# Edits to a minibinder against Pneumocystis single-stranded DNA-binding protein

The target was the single-stranded DNA-binding protein of Pneumocystis.

Target sequence: MCFSEASRDLAKISLIGRVGNELVVETSQSGRDFIKYSLACQTSPDRTSWFRIVNFDPRLNTYMLSFIKKGQRALVYVDGTVQLNPYTTEDGKKHTNISVIQRSVQVLRTSRESAEKDVSQEAVDKN

Starting binder sequence: SSSSLSDAEIAERIRMIELMIRNHRTAKKFLKENAGDEEHGKQLLAELDEDIAELKAMLAKLKA

Co-folded model of the target and the binder:
Amino acid sequence: MCFSEASRDLAKISLIGRVGNELVVETSQSGRDFIKYSLACQTSPDRTSWFRIVNFDPRLNTYMLSFIKKGQRALVYVDGTVQLNPYTTEDGKKHTNISVIQRSVQVLRTSRESAEKDVSQEAVDKN
Amino acid sequence: SSSSLSDAEIAERIRMIELMIRNHRTAKKFLKENAGDEEHGKQLLAELDEDIAELKAMLAKLKA
């Protein structure tokens, strides 16, 4: 009865970017397997945006793990739906946590050569 | 060469390479429609074209 209901509205996103972490199958408290990963999208010469991707489709889990080996920063094309989760920190500032629920993924490249450039800029942004 | 791979392994590799070429074509269409006039879009399109060329070369070697 509450498995899924037809959505009245739609929030879609399409992304081409590089996988930023090792793909690991996790299990939710309800027993549902998923992969959670970060996708780096360089949208201008000086800007890389990071998206949190969550995949619940077990066929896509198998597909991604068969193509993307440990340590690879694969280039992928992702379609998904967007969930925005607003929250307020203790200082009163409002923030939004954005998650992309993966609907499809297409592996484009699995070489590690193209990944080295993006990693150094991400580390700077953290501090 | 073919003596190092079984016929089934060769067929599987051909299928995987053909899938990756199709994936590139889909991604290129999306990029052309949404970022084709932008510098980063042009750069990524060029990278995808290089990938396709490499994949086609691999495919030709397997089919030879």

All structures and effects on binding were computed rather than measured, and are best read as plausible estimates.

## Trial 1: Leu44Tyr

Leu44Tyr, in the binder's second helix, was predicted to destabilize the complex severely. Leu44 had rested against target Ile16, whereas the variant could not be placed reliably on the target. A rigid ring with a polar tip may have suited this spot less well than leucine. The starting design remained the incumbent, the best design so far.

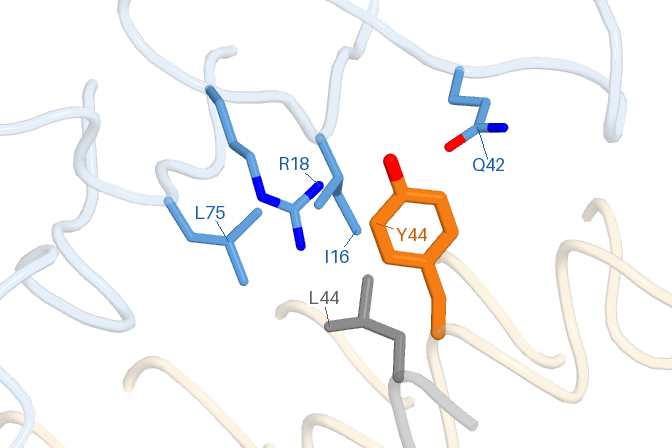
Leu44Tyr, with the old side chain in gray, the new one in orange, and target Ile16, Arg18, Gln42 and Leu75 in blue. The close-ups each come from a single predicted structure, whose polar contacts are dashed; the text follows the consensus of the predictions, so the two can differ.

## Trial 2: Asn23Met and Leu44Arg

With Asn23Met in the first helix and Leu44Arg in the second, predicted affinity fell sharply. Asn23 had hydrogen-bonded to target Tyr63 and the Val107 backbone while touching Gln106. Methionine could not replace those bonds, and arginine put a charge beside hydrophobic target Ile16. Either might explain the lack of a dependable binding mode, and neither was kept.

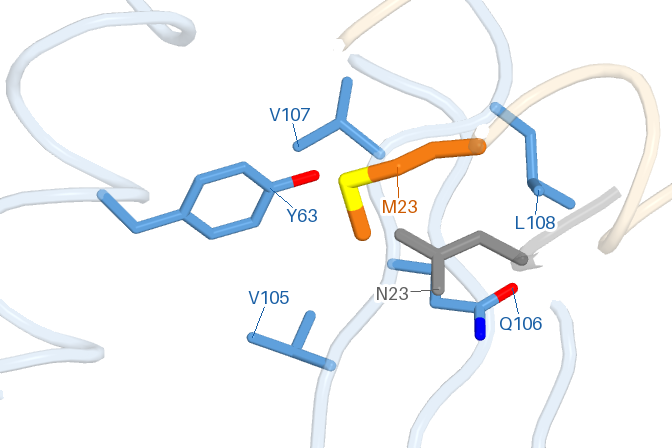
Asn23Met near target Tyr63, Gln106 and Val107.

## Trial 3: His24Trp and Asp51Gln

His24Trp with Asp51Gln gave a much poorer predicted binder and was discarded. In the first helix, His24 had lain against target Leu108 and hydrogen-bonded to its backbone. In the second, Asp51 had formed a salt bridge with target Arg109. The variant's placement was uncertain, and the added bulk could not be separated from the lost charge.

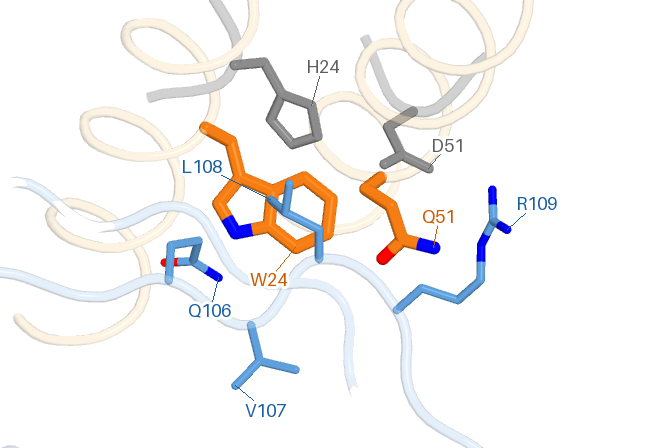
His24Trp and Asp51Gln beside target Leu108 and Arg109.

## Trial 4: Ala27Val and Ala53Val

Ala27Val and Ala53Val left predicted affinity essentially unchanged, so the incumbent stood. In the first helix, Val27 kept alanine's contacts with target Tyr77 and Leu108 and reached Ile16, while binder Met20 also met Leu108. Position 53, in the second helix, had no lasting target contact in either form. The extra packing brought no evident benefit.

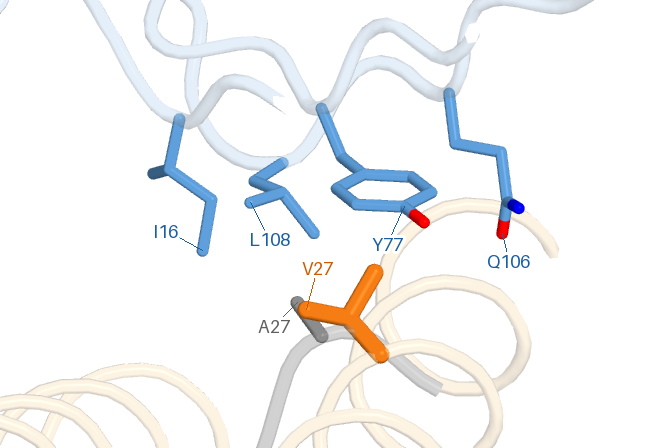
Ala27Val among target Ile16, Tyr77 and Leu108.

## Trial 5: Asn23Trp and His24Phe

Together, Asn23Trp and His24Phe were expected to reduce affinity greatly. The original pair had hydrogen-bonded to target Tyr63 and the backbone of Val107 and Leu108. Large hydrophobic rings probably served these polar groups poorly, although no trustworthy arrangement emerged to show this. Both edits were dropped.

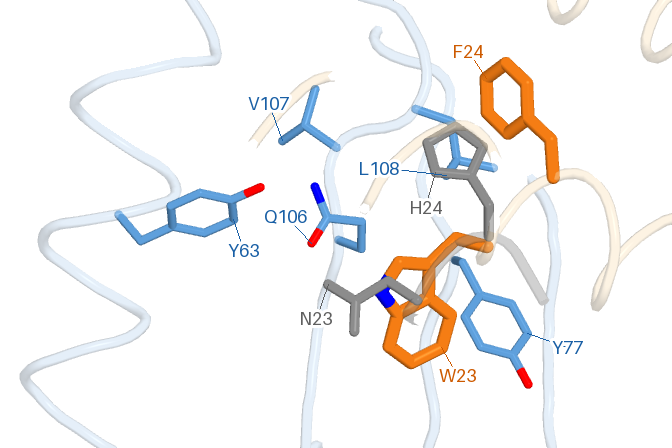
Asn23Trp and His24Phe with target Tyr63, Val107 and Leu108.

## Trial 6: Met16Lys

Met16Lys, in the first helix, was predicted to stabilize the complex, and the variant became the incumbent. Lysine preserved methionine's contact with target Phe67, also touched Ser66, and hydrogen-bonded to the Ser66 backbone. Its hydrocarbon stem and polar tip apparently suited the site despite the nearby positive charge of target Lys69. Elsewhere, binder Met20 gained packing against target Val107, and binder Asp51 against target Arg109.

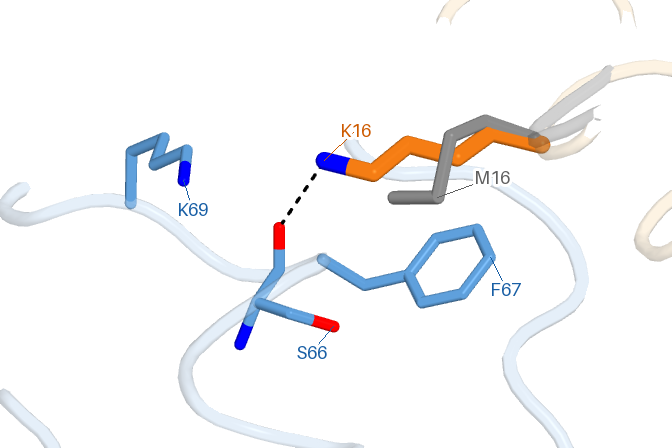
Met16Lys in superimposed designs, near target Ser66, Phe67 and Lys69.

## Trial 7: Ala27Val and Asp51Asn

Combining Ala27Val with Asp51Asn made no appreciable difference to predicted affinity, and neither was retained. Val27 added target Tyr77 to the Leu108 contact that alanine made in this incumbent. Asn51 replaced the salt bridge to target Arg109 with a hydrogen bond, suggesting that a neutral polar partner could suffice. Binder Met20 also reached Arg109, while binder Thr26 lost target Gln106.

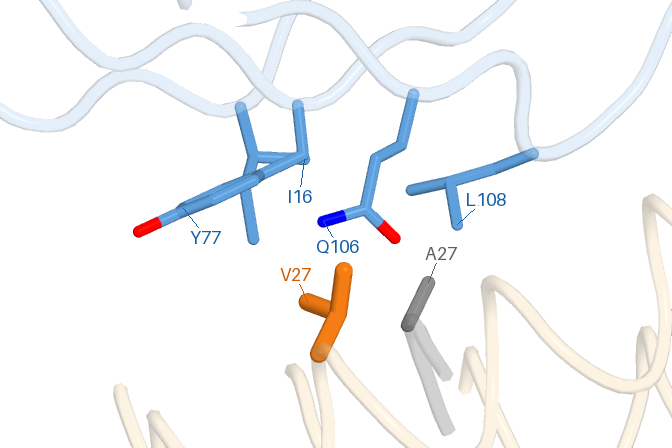
Ala27Val beside target Tyr77, Gln106 and Leu108.

## Trial 8: His24Tyr and Glu54Gln

Predicted affinity fell steeply with His24Tyr and Glu54Gln, leaving the incumbent in place. His24 had bonded to the backbone of target Leu108, whereas Glu54, in the second helix, had no persistent target partner. The larger ring at position 24 was therefore the likelier cause, but it was not tested alone and the variant's contacts could not be established.

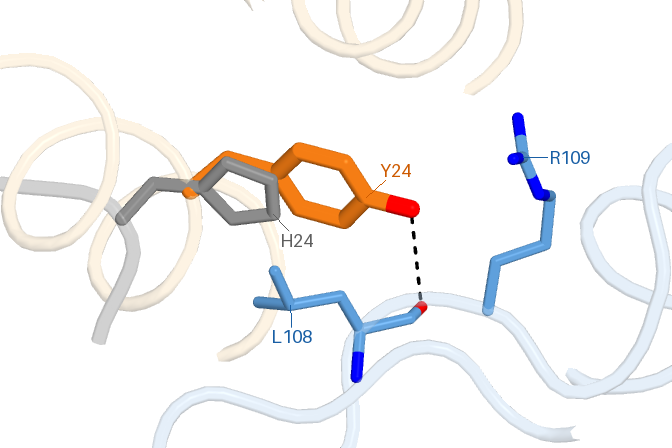
His24Tyr next to target Leu108 and Arg109.

## Trial 9: His40Trp

His40Trp, in the second helix, produced a poorer predicted binder and was set aside. Histidine had touched target Thr43 and hydrogen-bonded to the Gln42 backbone. Tryptophan lay against Thr43 and Ser44 without that bond. Binder Met20, Thr26 and Leu44 also lost contact with target Val107, Gln106 and Ile16, respectively, suggesting that the bulkier ring shifted how the binder sat.

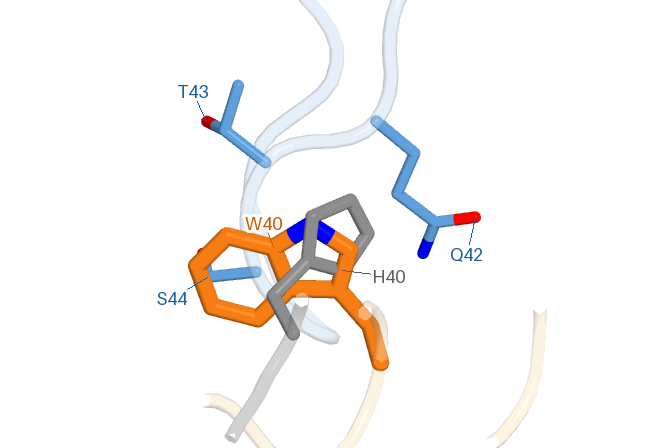
His40Trp with target Gln42, Thr43 and Ser44.

## Trial 10: His24Asn and Leu55Tyr

With His24Asn and Leu55Tyr, predicted affinity rose, and both were carried forward. The smaller Asn24 kept histidine's packing and backbone hydrogen bond at target Leu108. In the second helix, Leu55 had only grazed Leu108, whereas tyrosine reached its backbone with a hydrogen bond. That bond plausibly helped, although neither edit was isolated.

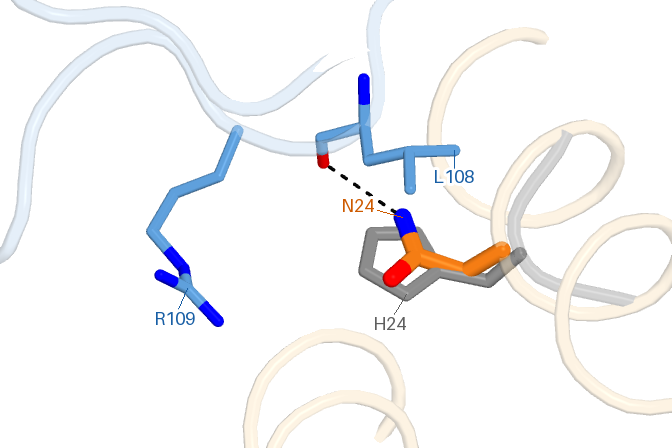
His24Asn next to target Leu108 and Arg109.

## Trial 11: Asn23Asp

Asn23Asp was predicted to destabilize the complex greatly and was rejected. Asparagine had bonded to target Tyr63 and the Val107 backbone, but the variant found no convincing position. Aspartate is nearly the same size, yet is charged and lacks the amide's hydrogen-bond donor. Shape alone therefore seemed insufficient here.

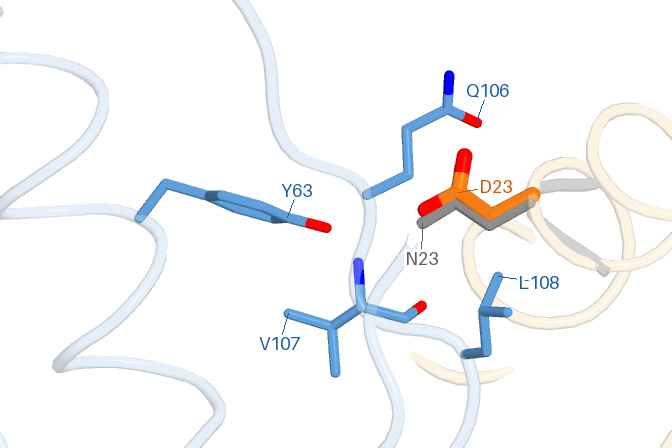
Asn23Asp in superimposed designs, near target Tyr63, Gln106 and Val107.

## Trial 12: Met20Leu and Met58Tyr

Met20Leu with Met58Tyr yielded a better predicted binder, which became the incumbent. In the first helix, Leu20 kept methionine's hydrophobic contacts with target Phe67, Val107 and Leu108 but gave up Arg109. In the second, Met58 had made no consistent contact, whereas Tyr58 lay against target Ala115, Glu116 and Val119. Binder Arg13 also gained a salt bridge to Glu116 and contacts with target Val119 and Ser120. The broader interface may explain the gain, which belonged to the two edits jointly.

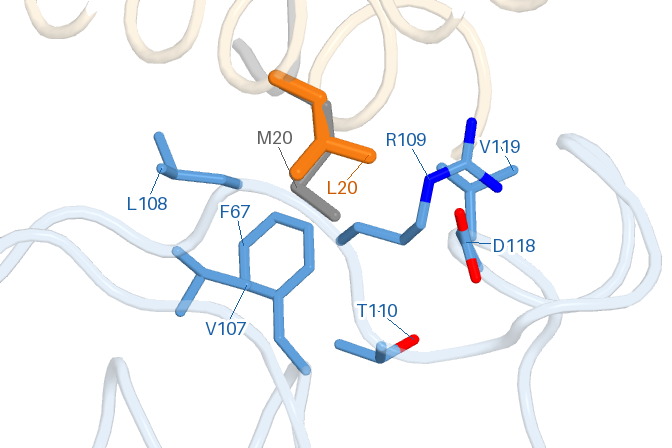
Met20Leu among target Phe67, Val107, Leu108 and Arg109.

## Trial 13: Phe30Trp and Asp51Asn

Phe30Trp and Asp51Asn were expected to leave affinity about level and were not adopted. In the first helix, tryptophan covered the same target residues as phenylalanine: Ser14, Ile16 and Tyr77. Asn51 stayed against target Arg109, again trading the salt bridge for a hydrogen bond. Binder Ala27 gained target Tyr77, while binder Leu31 and Glu54 lost target Ile16 and Ser114, respectively.

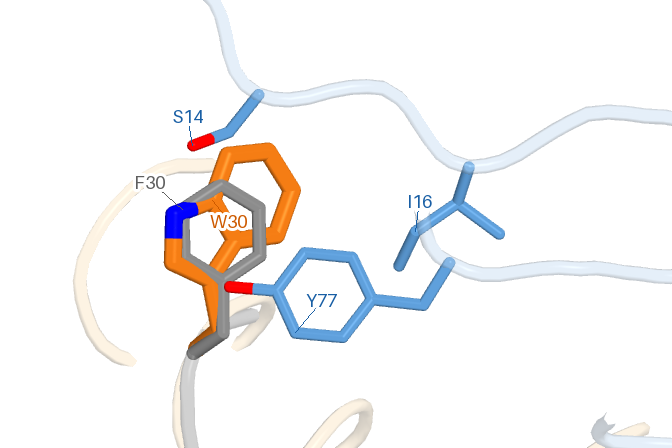
Phe30Trp beside target Ser14, Ile16 and Tyr77.

## Trial 14: Leu44Trp

Leu44Trp was expected to reduce affinity, so leucine stayed. Tryptophan retained the contact with target Ile16 and added Leu75, and binder Ala27 gained target Tyr77. These contacts did not explain the decline.

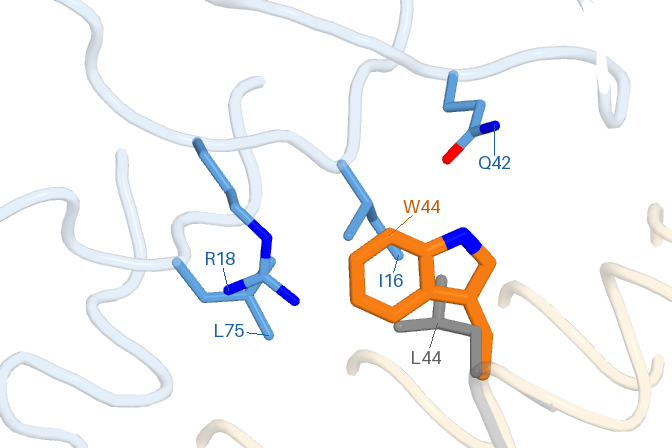
Leu44Trp near target Ile16, Arg18 and Leu75.

## Trial 15: Leu20Glu and Phe30Tyr

Leu20Glu with Phe30Tyr gave a far poorer predicted binder, and the incumbent was kept. No reliable complex emerged. Leu20 had sat among target Phe67, Val107 and Leu108, where burying a carboxylate would probably be costly. The hydroxyl added to binder Phe30, which had faced target Ser14, Ile16 and Tyr77, may also have contributed.

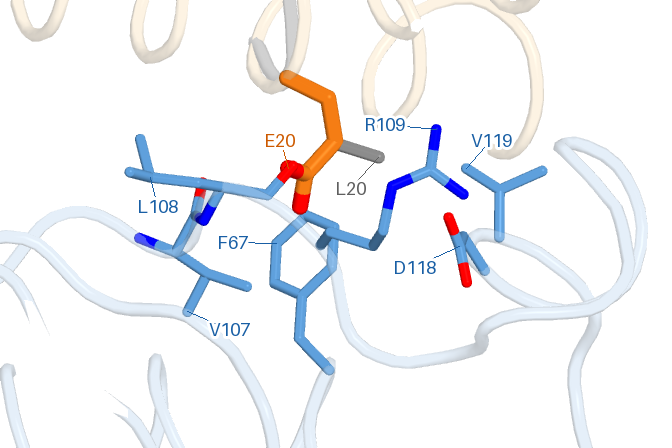
Leu20Glu in superimposed designs, near target Phe67, Val107 and Leu108.

## Trial 16: Lys16Tyr and Glu54Phe

After Lys16Tyr and Glu54Phe, predicted affinity fell, and neither was kept. Tyr16 still touched target Phe67 but lacked lysine's Val119 contact and Ser66 backbone bond. Glu54 had by now lain against target Ser114 and Ala115, bonding to the latter's backbone. Phe54 touched target Arg112, Ala115 and Glu116 without that bond.

Binder Arg13 also lost its salt bridge to target Glu116 and its Ser120 contact, and binder Tyr55 lost a hydrogen bond to target Asp118. New salt bridges from binder Glu50 and Asp51 to target Arg112 apparently did not compensate.

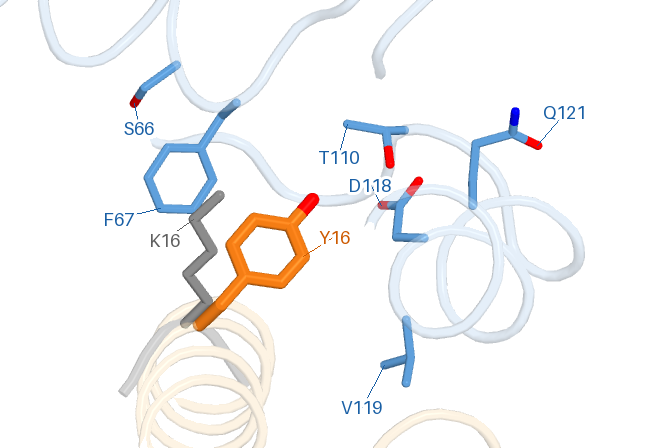
Lys16Tyr with target Ser66, Phe67 and Val119.

## Final design: Met16Lys, Met20Leu, His24Asn, Leu55Tyr and Met58Tyr

The design from trial 12 was the best overall. It was a far better predicted binder than the starting design, with a confidently modelled interface.

Final binder sequence: SSSSLSDAEIAERIRKIELLIRNNRTAKKFLKENAGDEEHGKQLLAELDEDIAEYKAYLAKLKA

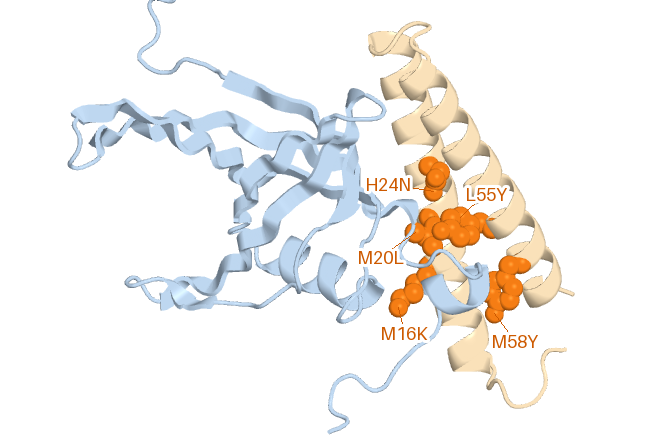
The final complex, with the target in pale blue, the binder in pale orange, and side chains that differ from the start as orange spheres.

## What the predictions favored

The predictions favored hydrogen bonds to the backbone of target Val107 and Leu108, supplied by binder Asn23, Asn24 and Tyr55. Hydrophobic packing surrounded these bonds: binder Leu19 and Leu20 met target Phe67, and binder Phe30, Leu31 and Leu44 met target Ile16. Lysine was preferred at binder position 16, where it combined packing with a backbone bond. Binder Arg13, Glu54, Tyr55 and Tyr58 extended the interface along target Ser114 to Ser120 through polar and aromatic contacts. Binder Glu47 and Asp51 paired with target Arg18 and Arg109, although asparagine appeared adequate at position 51.

On the binder, the predictions disfavored replacing Asn23, even with aspartate, and placing tryptophan at 40 or either tyrosine or tryptophan at 44. Larger rings at 24, a negative charge at 20, and aromatics at 16 and 54 also fared poorly, though they were tested only in paired edits. Added packing alone was no dependable route to higher predicted affinity, and the favored designs kept the backbone hydrogen bonds to target Val107 and Leu108 while building outward from them.